Editing a nanobody against HisIE

The target is the histidine biosynthesis bifunctional protein HisIE, or possibly one domain of it, from an unclassified Chloroflexota bacterium. The modelled binding site spans a helix rich in charged and polar side chains and neighboring strands that expose tryptophan and leucine.

Target sequence: MALKYDDRGLIPAIIQDDDSGEVLTLFWMNDEAVRQTAESRQVWRYSREHQKLMRKGETSGNYLNVRRVLYDCDEDALVVRVQPTGPACHTGERSCFYRELDVPQSD

The starting binder is a 119-residue nanobody: QWQLVESGGGLVQAGGSLRLSCTASGFTVSDNHIGWYRQTAGNEREWVAFISSDGDTYYADSVKGRFTISRDNAKNTVYLQMNSLKPEDTAVYYCATSALDRGRLTVYWGQGTPVTVSS

Here is the predicted structure of the unmutated complex.
């Protein structure tokens, strides 16, 4: 059984607070990022802009400590359950998902 | 069977240097990423540096500019050159690799090499 990466060599990883259940952010990982995340027990992502691996929190100190890594039934997405050491979003918010699209209400 | 053996640890004064070695058997260092970790008593292991299979190098901010990871494929060995050592670098240093086999990720650790940096 192997993880299925897309045509860019990446798999999406949902980052979820293991205690509260809150979805914090989404990162893209290549094979090296997945292996380093599991090995170090801190979240790593792949940056296509910089063409390198990046440890979340390297600059800010707001690391994401890994507790569990789950993969879905199609093996093409991950949920990484974490204990954050501070805000998970670079904006200073606890979660990157703090803005809401207006969804029309049904009649 | 996959094995990693660290060597080169010892006692050094602050400001000094050490070179650690991590020699692999059962696999080829150029086909795998190799990481260095360190651990102090009562704490979890912390990541220090790694070299990817394609040769890219990565460092924790606490060691950037002072530590250099490198690889000698002919000797199947990864090195950690530690310069400008500080008392805070005192730890047992481990090298590690990982393999994904049949959906199971296994991390292989060496036995560790102790480093003491005196003030």
């Amino acid at each position: 059984m192997a993880l299925k990466y897309d045509d860019r060599g990446l798999i999406p990883a949902i980052i979820q607070d293991d205690d509260s259940g809150e979805v914090l952010t989404l990162f893209w990982m290549n094979d090296e990022a997945v292996r380093q995340t599991a090995e170090s027990r801190q979240v790593w992502r792949y940056s296509r802009e910089h063409q390198k691996l990046m440890r979340k929190g390297e600059t800010s100190g707001n690391y994401l400590n890994v507790r569990r890594v789950l993969y879905d039934c199609d093996e093409d997405a991950l949920v990484v359950r974490v204990q954050p050491t501070g805000p998970a979003c670079h904006t200073g918010e606890r979660s990157c998902f703090y803005r809401e699209l207006d969804v029309p209400q049904s009649d | 069977q996959w094995q990693l053996v660290e060597s080169g640890g010892g006692l050094v004064q602050a400001g000094g240097s050490l070179r650690l070695s991590c020699t692999a058997s059962g696999f080829t260092v150029s086909d795998n990423h190799i990481g260095w970790y360190r651990q102090t008593a009562g704490n979890e292991r912390e990541w220090v540096a790694f070299i990817s299979s394609d040769g890219d190098t990565y460092y924790a901010d606490s060691v950037k500019g002072r530590f250099t990871i490198s690889r000698d494929n002919a000797k199947n060995t990864v090195y950690l050159q530690m310069n400008s050592l500080k008392p805070e670098d005192t730890a047992v240093y481990y090298c590690a690799t990982s393999a994904l086999d049949r959906g199971r990720l296994t991390v292989y650790w060496g036995q560790g090499t102790p480093v003491t940096v005196s003030s």

Residues are numbered sequentially along each chain, without an antibody numbering scheme. All structures and outcomes here are computed predictions that only experiments could confirm. Each variant is made from, and compared with, the current lead, which at first is the starting nanobody.

1. What does Val107Lys do in the binder's CDR3 loop? It underperforms the starting design in silico. Valine rests against target Glu39. Lysine keeps that contact and adds a hydrogen bond to the backbone of target Ala38, but it also brings positive charge near target Arg41. That repulsion may outweigh the new bond.

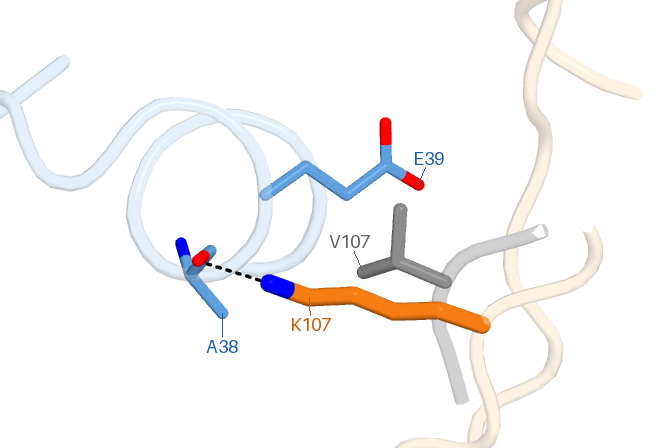
Val107Lys beside target Ala38 and Glu39, with the old side chain in gray, the new one in orange and target residues in blue. In every panel, a dashed line is a polar contact in that particular model; the text goes by what most predictions agree on, which may be fewer bonds.

2. How does His33Leu + Ser52Leu + Ser53Lys fare across CDR1 and CDR2? It comes out about level, so the lead stays. Binder position 33 gives up its contact with target Arg35 and its hydrogen bond to Glu39, and both leucines settle against target Glu32. Lys53 only grazes Glu32, where serine made a hydrogen bond. New packing may roughly offset the lost bonds.

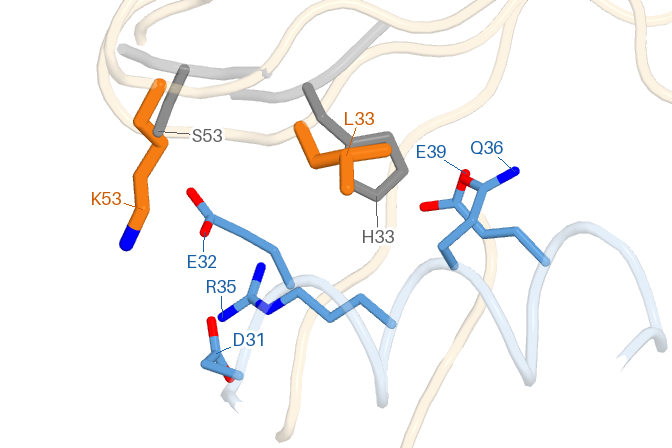
His33Leu and Ser53Lys with target Asp31, Glu32, Arg35, Gln36 and Glu39.

3. What about Ser53Lys alone? This variant outperforms the start in silico and becomes the current lead. Serine's hydrogen bond to target Glu32 gives way to one from the binder's backbone, and lysine lies against the glutamate, plausibly a good fit for an acidic patch. Elsewhere, binder Lys64 gains a salt bridge to target Glu58. The two leucines in variant 2 apparently cancel the benefit.

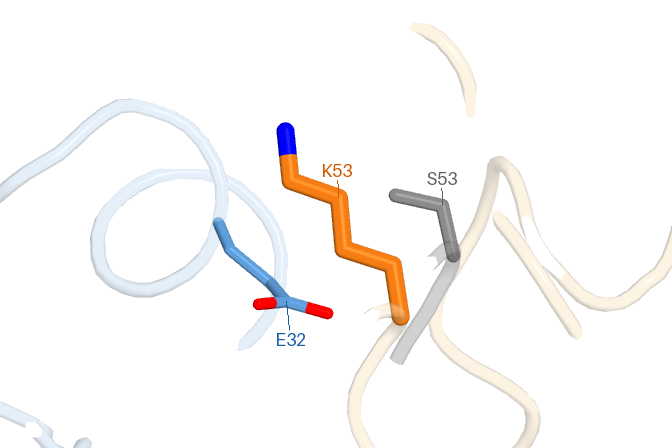
Ser53Lys next to target Glu32.

4. Does Ala99Asp in CDR3 make a difference? The prediction is essentially unchanged, and the lead keeps alanine. Aspartate could in principle pair with target Arg35, but like alanine it only brushes that residue, and no salt bridge forms.

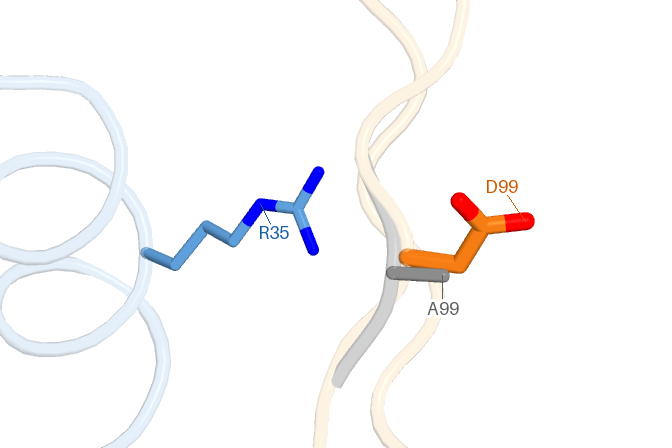
Ala99Asp near target Arg35.

5. What follows from Lys53Asn + Asp56Trp + Tyr58Asn, all in CDR2? The variant underperforms badly in silico and cannot be placed reliably on the target. In the lead, Lys53 meets target Glu32, Asp56 skims target Gln51 and Lys52, and Tyr58 lies against target Trp44 and Leu53, hydrogen bonding to the latter's backbone. Losing the tyrosine is a plausible cause, though the three edits cannot be separated.

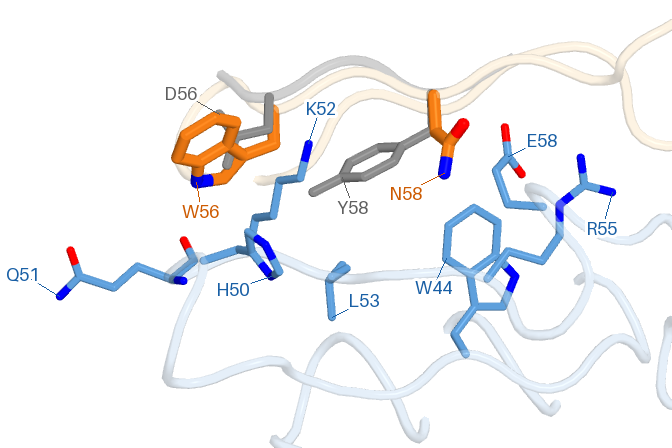
Tyr58Asn and Asp56Trp laid onto the earlier design's pose, near target Trp44, Gln51, Lys52 and Leu53.

6. How does Tyr58Asp + Ala96Leu + Ser98Gly compare? It underperforms the current lead in silico. Asp58 still touches target Trp44, but loses tyrosine's hold on Leu53 and sits near the like-charged target Glu58. In CDR3, Leu96 gains packing with target Glu39 and Gly98 adds a backbone hydrogen bond to it, while binder Val107 loses contact there. The cost at position 58 may exceed those gains.

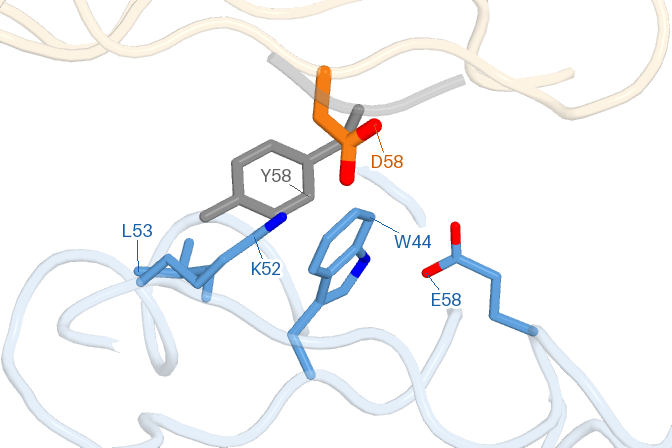
Tyr58Asp with target Trp44, Lys52, Leu53 and Glu58.

7. And Tyr58Arg by itself? In silico it underperforms by a wide margin, with no dependable binding pose. Arginine might seem a partner for target Glu58, but the edit removes the ring that covers target Trp44 and Leu53. This isolated change suggests that the patch prefers tyrosine's aromatic surface and hydrogen bond to a flexible charge.

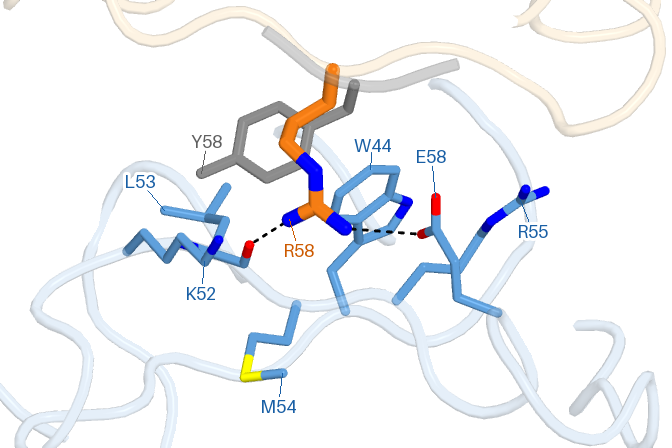
Tyr58Arg among target Trp44, Leu53, Arg55 and Glu58.

8. Where does His33Leu + Ser52Leu + Lys53Arg land? It underperforms the lead in silico. Arg53 forms salt bridges with target Asp31 and Glu32, which lysine does not, and both leucines contact Glu32. However, position 33 loses its hydrogen bond to target Glu39, and binder Lys64 loses its salt bridge to target Glu58. The new charge pairs seem insufficient to cover the losses.

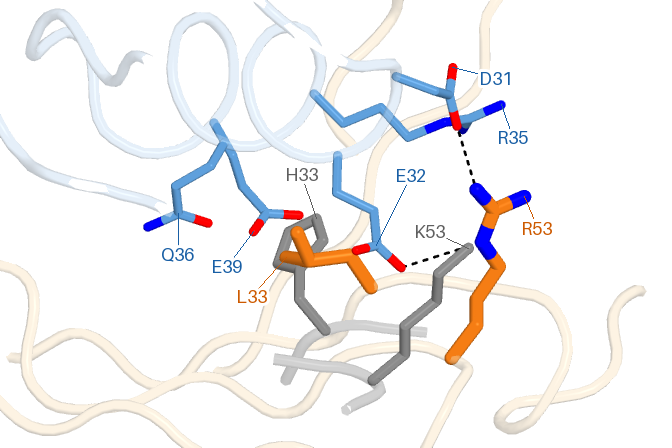
His33Leu and Lys53Arg facing target Asp31, Glu32, Arg35, Gln36 and Glu39.

9. What happens with Lys53Tyr? The variant heavily underperforms in silico, and its placement is uncertain. Lysine lies along target Glu32, so a rigid, uncharged ring may suit this acidic spot poorly, although there are no trustworthy new contacts to confirm that.

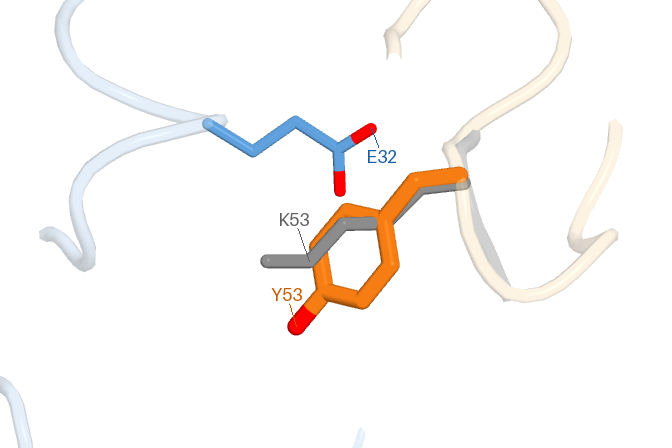
Lys53Tyr overlaid on the earlier design's pose beside target Glu32.

10. How much does Ser98Thr in CDR3 matter? A great deal, as it sharply underperforms in silico and yields no reliable complex. Ser98 hydrogen bonds to target Arg35 through its backbone, which threonine could also do. The extra methyl group may crowd the interface or alter the loop's shape.

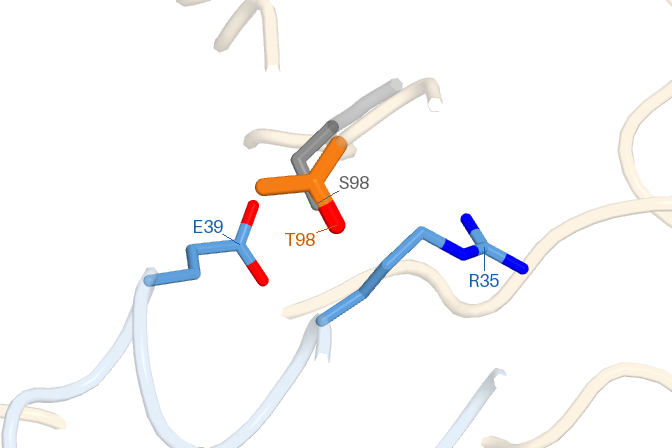
Ser98Thr laid onto the earlier design's pose, with target Arg35 and Glu39.

11. What is the effect of Ser52His in CDR2? It falls far below the current lead in silico, without a convincing pose. Serine makes only glancing contact with target Glu32 and Leu53, so lost contacts do not explain the drop. There may be too little room for a rigid ring.

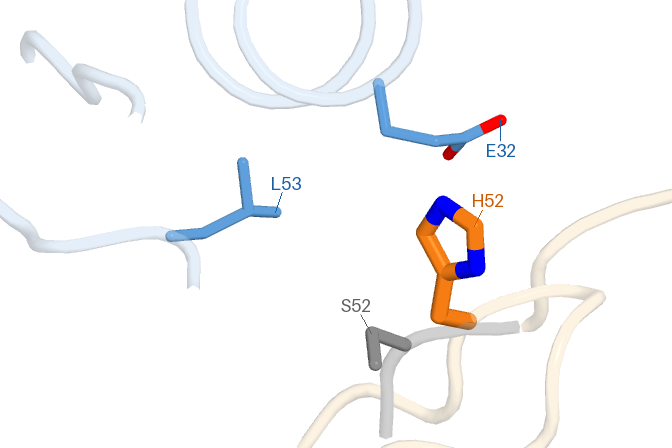
Ser52His with target Glu32 and Leu53.

12. What does His33Gly do in CDR1? It outperforms the lead in silico and is carried forward alongside Lys53. Histidine lies against target Glu32 and Arg35 and hydrogen bonds to Glu39. Glycine instead makes a backbone hydrogen bond to Glu32, while the backbone of binder Ser98 picks up Glu39. Histidine may therefore be an awkward fit despite its contacts.

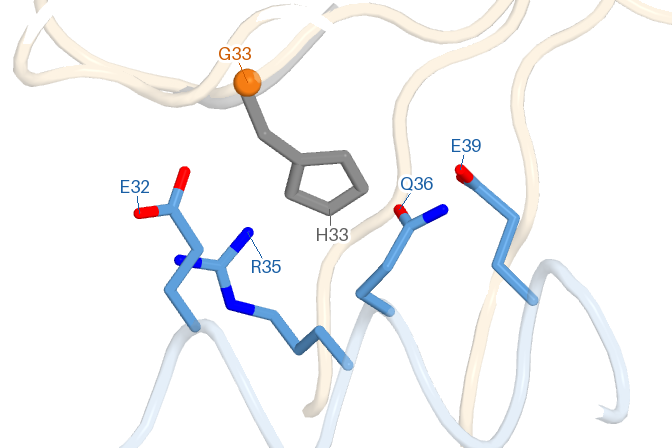
His33Gly opposite target Glu32, Arg35, Gln36 and Glu39.

13. How does Leu100Ile in CDR3 turn out? It underperforms severely in silico, leaving the binding geometry unresolved. Leucine nestles against target Leu3 and Arg35. Isoleucine is the same size but branches closer to the backbone, which could disturb that fit or the loop's conformation.

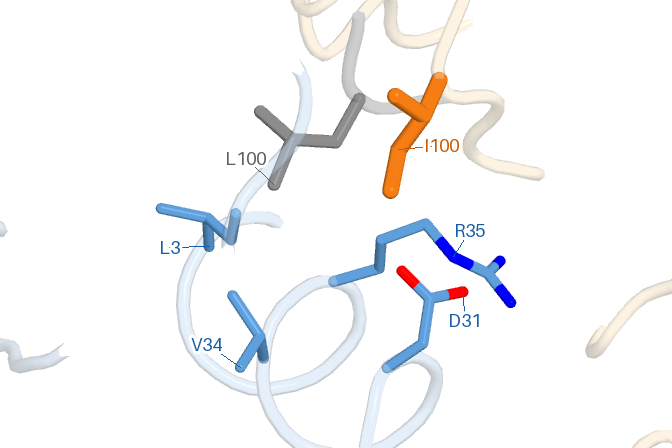
Leu100Ile overlaid on the earlier design's pose, near target Leu3, Asp31, Val34 and Arg35.

14. What comes of Gly33Lys + Ala99Arg + Asp101Glu? The combination outperforms in silico, and all three edits enter the current lead. Where glycine offers only a backbone bond, Lys33 stretches along target Glu32, Arg35 and Gln36, hydrogen bonds to Gln36 and forms a salt bridge with Glu39. In CDR3, position 99 still only grazes target Arg35, and position 101 still has no lasting target contact. The contacts point to Lys33, but this variant does not isolate it.

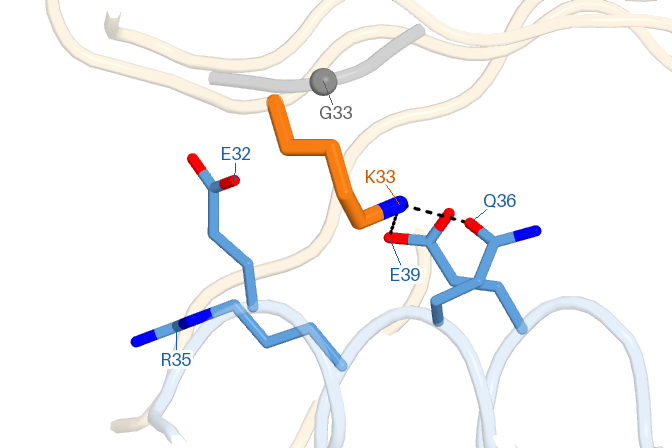
Gly33Lys with target Glu32, Arg35, Gln36 and Glu39.

15. How does Lys33Gln + Ser52Lys + Val107Tyr perform, with an edit in each CDR? It greatly underperforms in silico, and no clear pose emerges. Glutamine cannot keep the salt bridge to target Glu39, while the other edits add bulk near target Glu32 and Glu39. Any of the three could contribute.

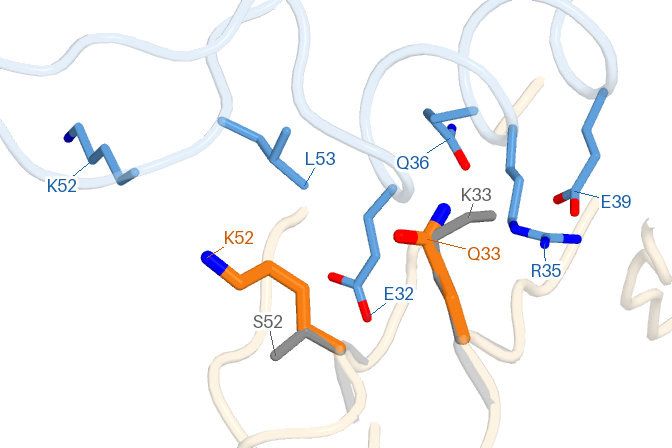
Lys33Gln and Ser52Lys laid onto the earlier design's pose, near target Glu32, Gln36, Glu39 and Leu53.

16. What about Ser98Asp? This edit underperforms by a large margin in silico and gives no credible pose. In the current lead, Ser98 makes backbone hydrogen bonds to target Arg35 and Glu39, and its side chain also bonds to Glu39. Aspartate would replace that hydroxyl donor with a negative charge, probably repelling the glutamate.

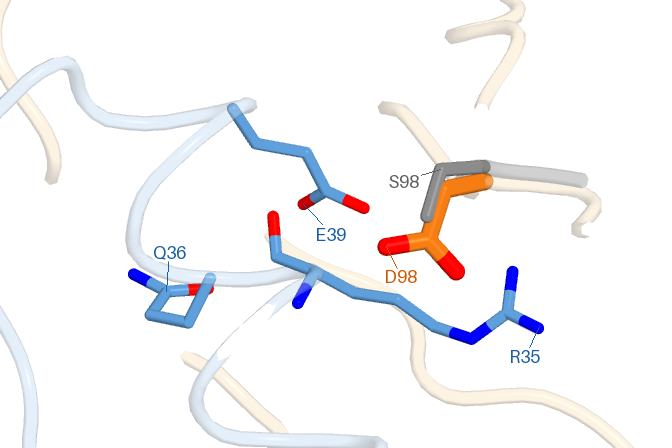
Ser98Asp overlaid on the earlier design's pose beside target Arg35 and Glu39.

17. What happens when Lys33His restores the starting residue? The variant underperforms the lead steeply in silico. Histidine contacts target Arg35 and hydrogen bonds to Glu39, but the salt bridge is gone, as are lysine's contacts with target Glu32 and Gln36. This single edit shows that lysine is favored over histidine here, probably for its reach and charge.

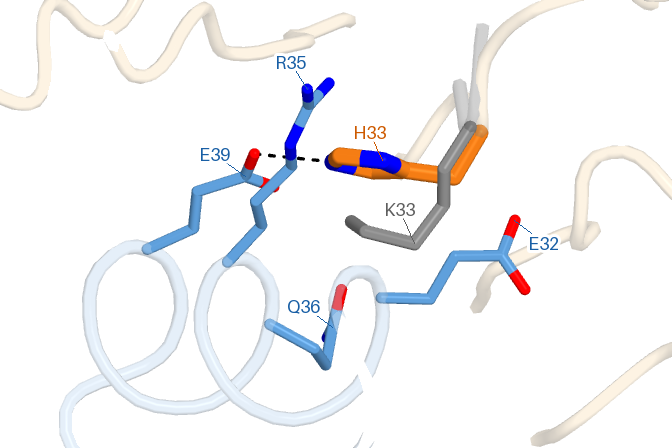
Lys33His facing target Glu32, Arg35, Gln36 and Glu39.

18. Where does Lys33Met + Lys53His + Leu105Trp stand? It strongly underperforms in silico. Met33 lies along the same target Glu32, Arg35 and Gln36 as lysine, without the hydrogen bond or salt bridge. His53 adds a hydrogen bond to target Glu32, and Trp105 in CDR3 extends leucine's packing to target Val34. The lost charge at position 33 is a plausible cause, though binder Asp54 also ends up near the like-charged Glu32.

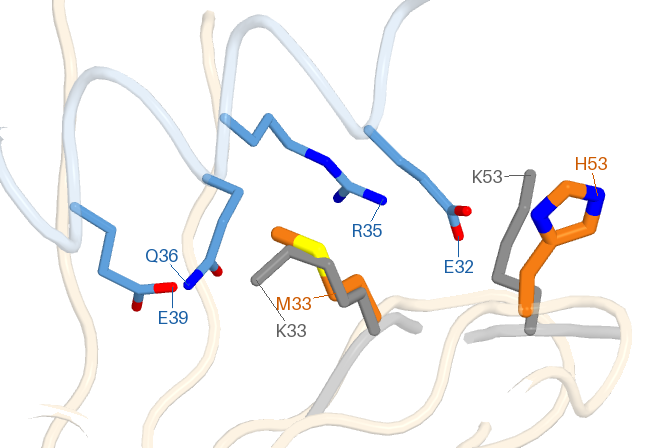
Lys33Met and Lys53His with target Glu32, Arg35, Gln36 and Glu39.

19. How does Val107Glu fare? It ends up far behind the current lead in silico, with no reliable placement. Valine sits against target Glu39, so glutamate would probably bring two negative charges together. Since lysine also underperforms here, a compact, neutral side chain appears preferable.

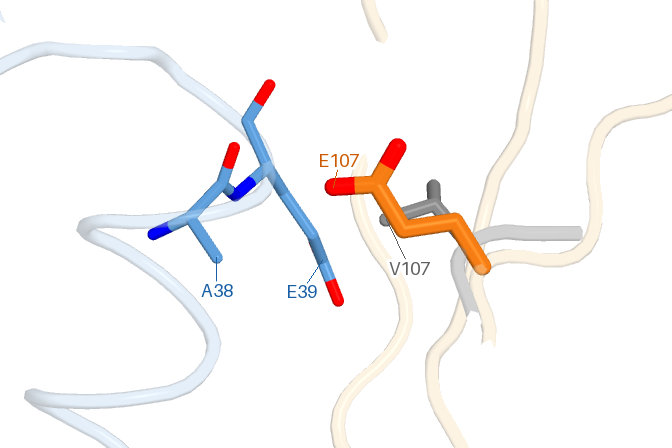
Val107Glu laid onto the earlier design's pose, with target Ala38 and Glu39.

The best design overall is variant 14, which carries His33Lys + Ser53Lys + Ala99Arg + Asp101Glu relative to the start. It far outperforms the starting nanobody in silico, and its interface is predicted with confidence.

Final sequence: QWQLVESGGGLVQAGGSLRLSCTASGFTVSDNKIGWYRQTAGNEREWVAFISKDGDTYYADSVKGRFTISRDNAKNTVYLQMNSLKPEDTAVYYCATSRLERGRLTVYWGQGTPVTVSS

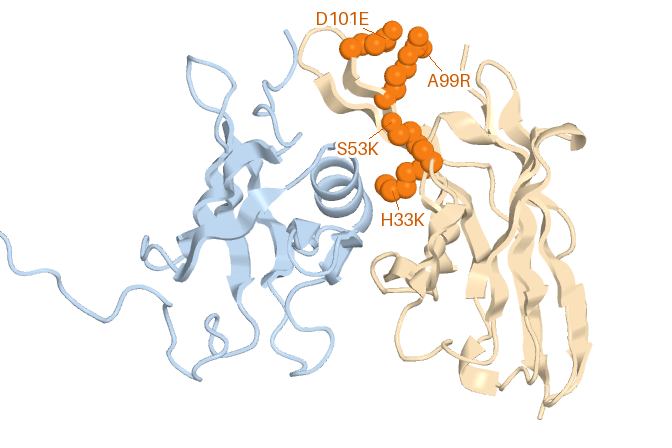
The whole final complex, with the target in pale blue, the binder in pale orange and side chains that differ from the start as orange spheres.

Along the target's helix, the predictions favor a binder that complements Glu32 and Glu39. That means lysine at binder position 33, long enough to lie along the helix and pair with Glu39, and lysine at 53 beside Glu32. A small serine at 98 supplies hydrogen bonds to target Arg35 and Glu39, while binder Leu100, Leu105 and Val107 add nonpolar packing against the helix and the target's N-terminus.

On the strands, the predictions favor aromatic side chains, with binder Tyr58 both covering target Leu53 and bonding to its backbone. Framework Trp47 and Phe50 meet target Trp44, and framework Tyr37 meets the helix at Glu39 and Ser40, although no variant tests these three.

The edits to avoid, by these predictions, are an acid at binder position 98, either charge at 107, replacement of Tyr58, and rings such as histidine at 33 or 52 and tyrosine at 53. Even a branch close to the backbone at 98 or 100 is costly, so a chemically conservative edit still has to match the local shape.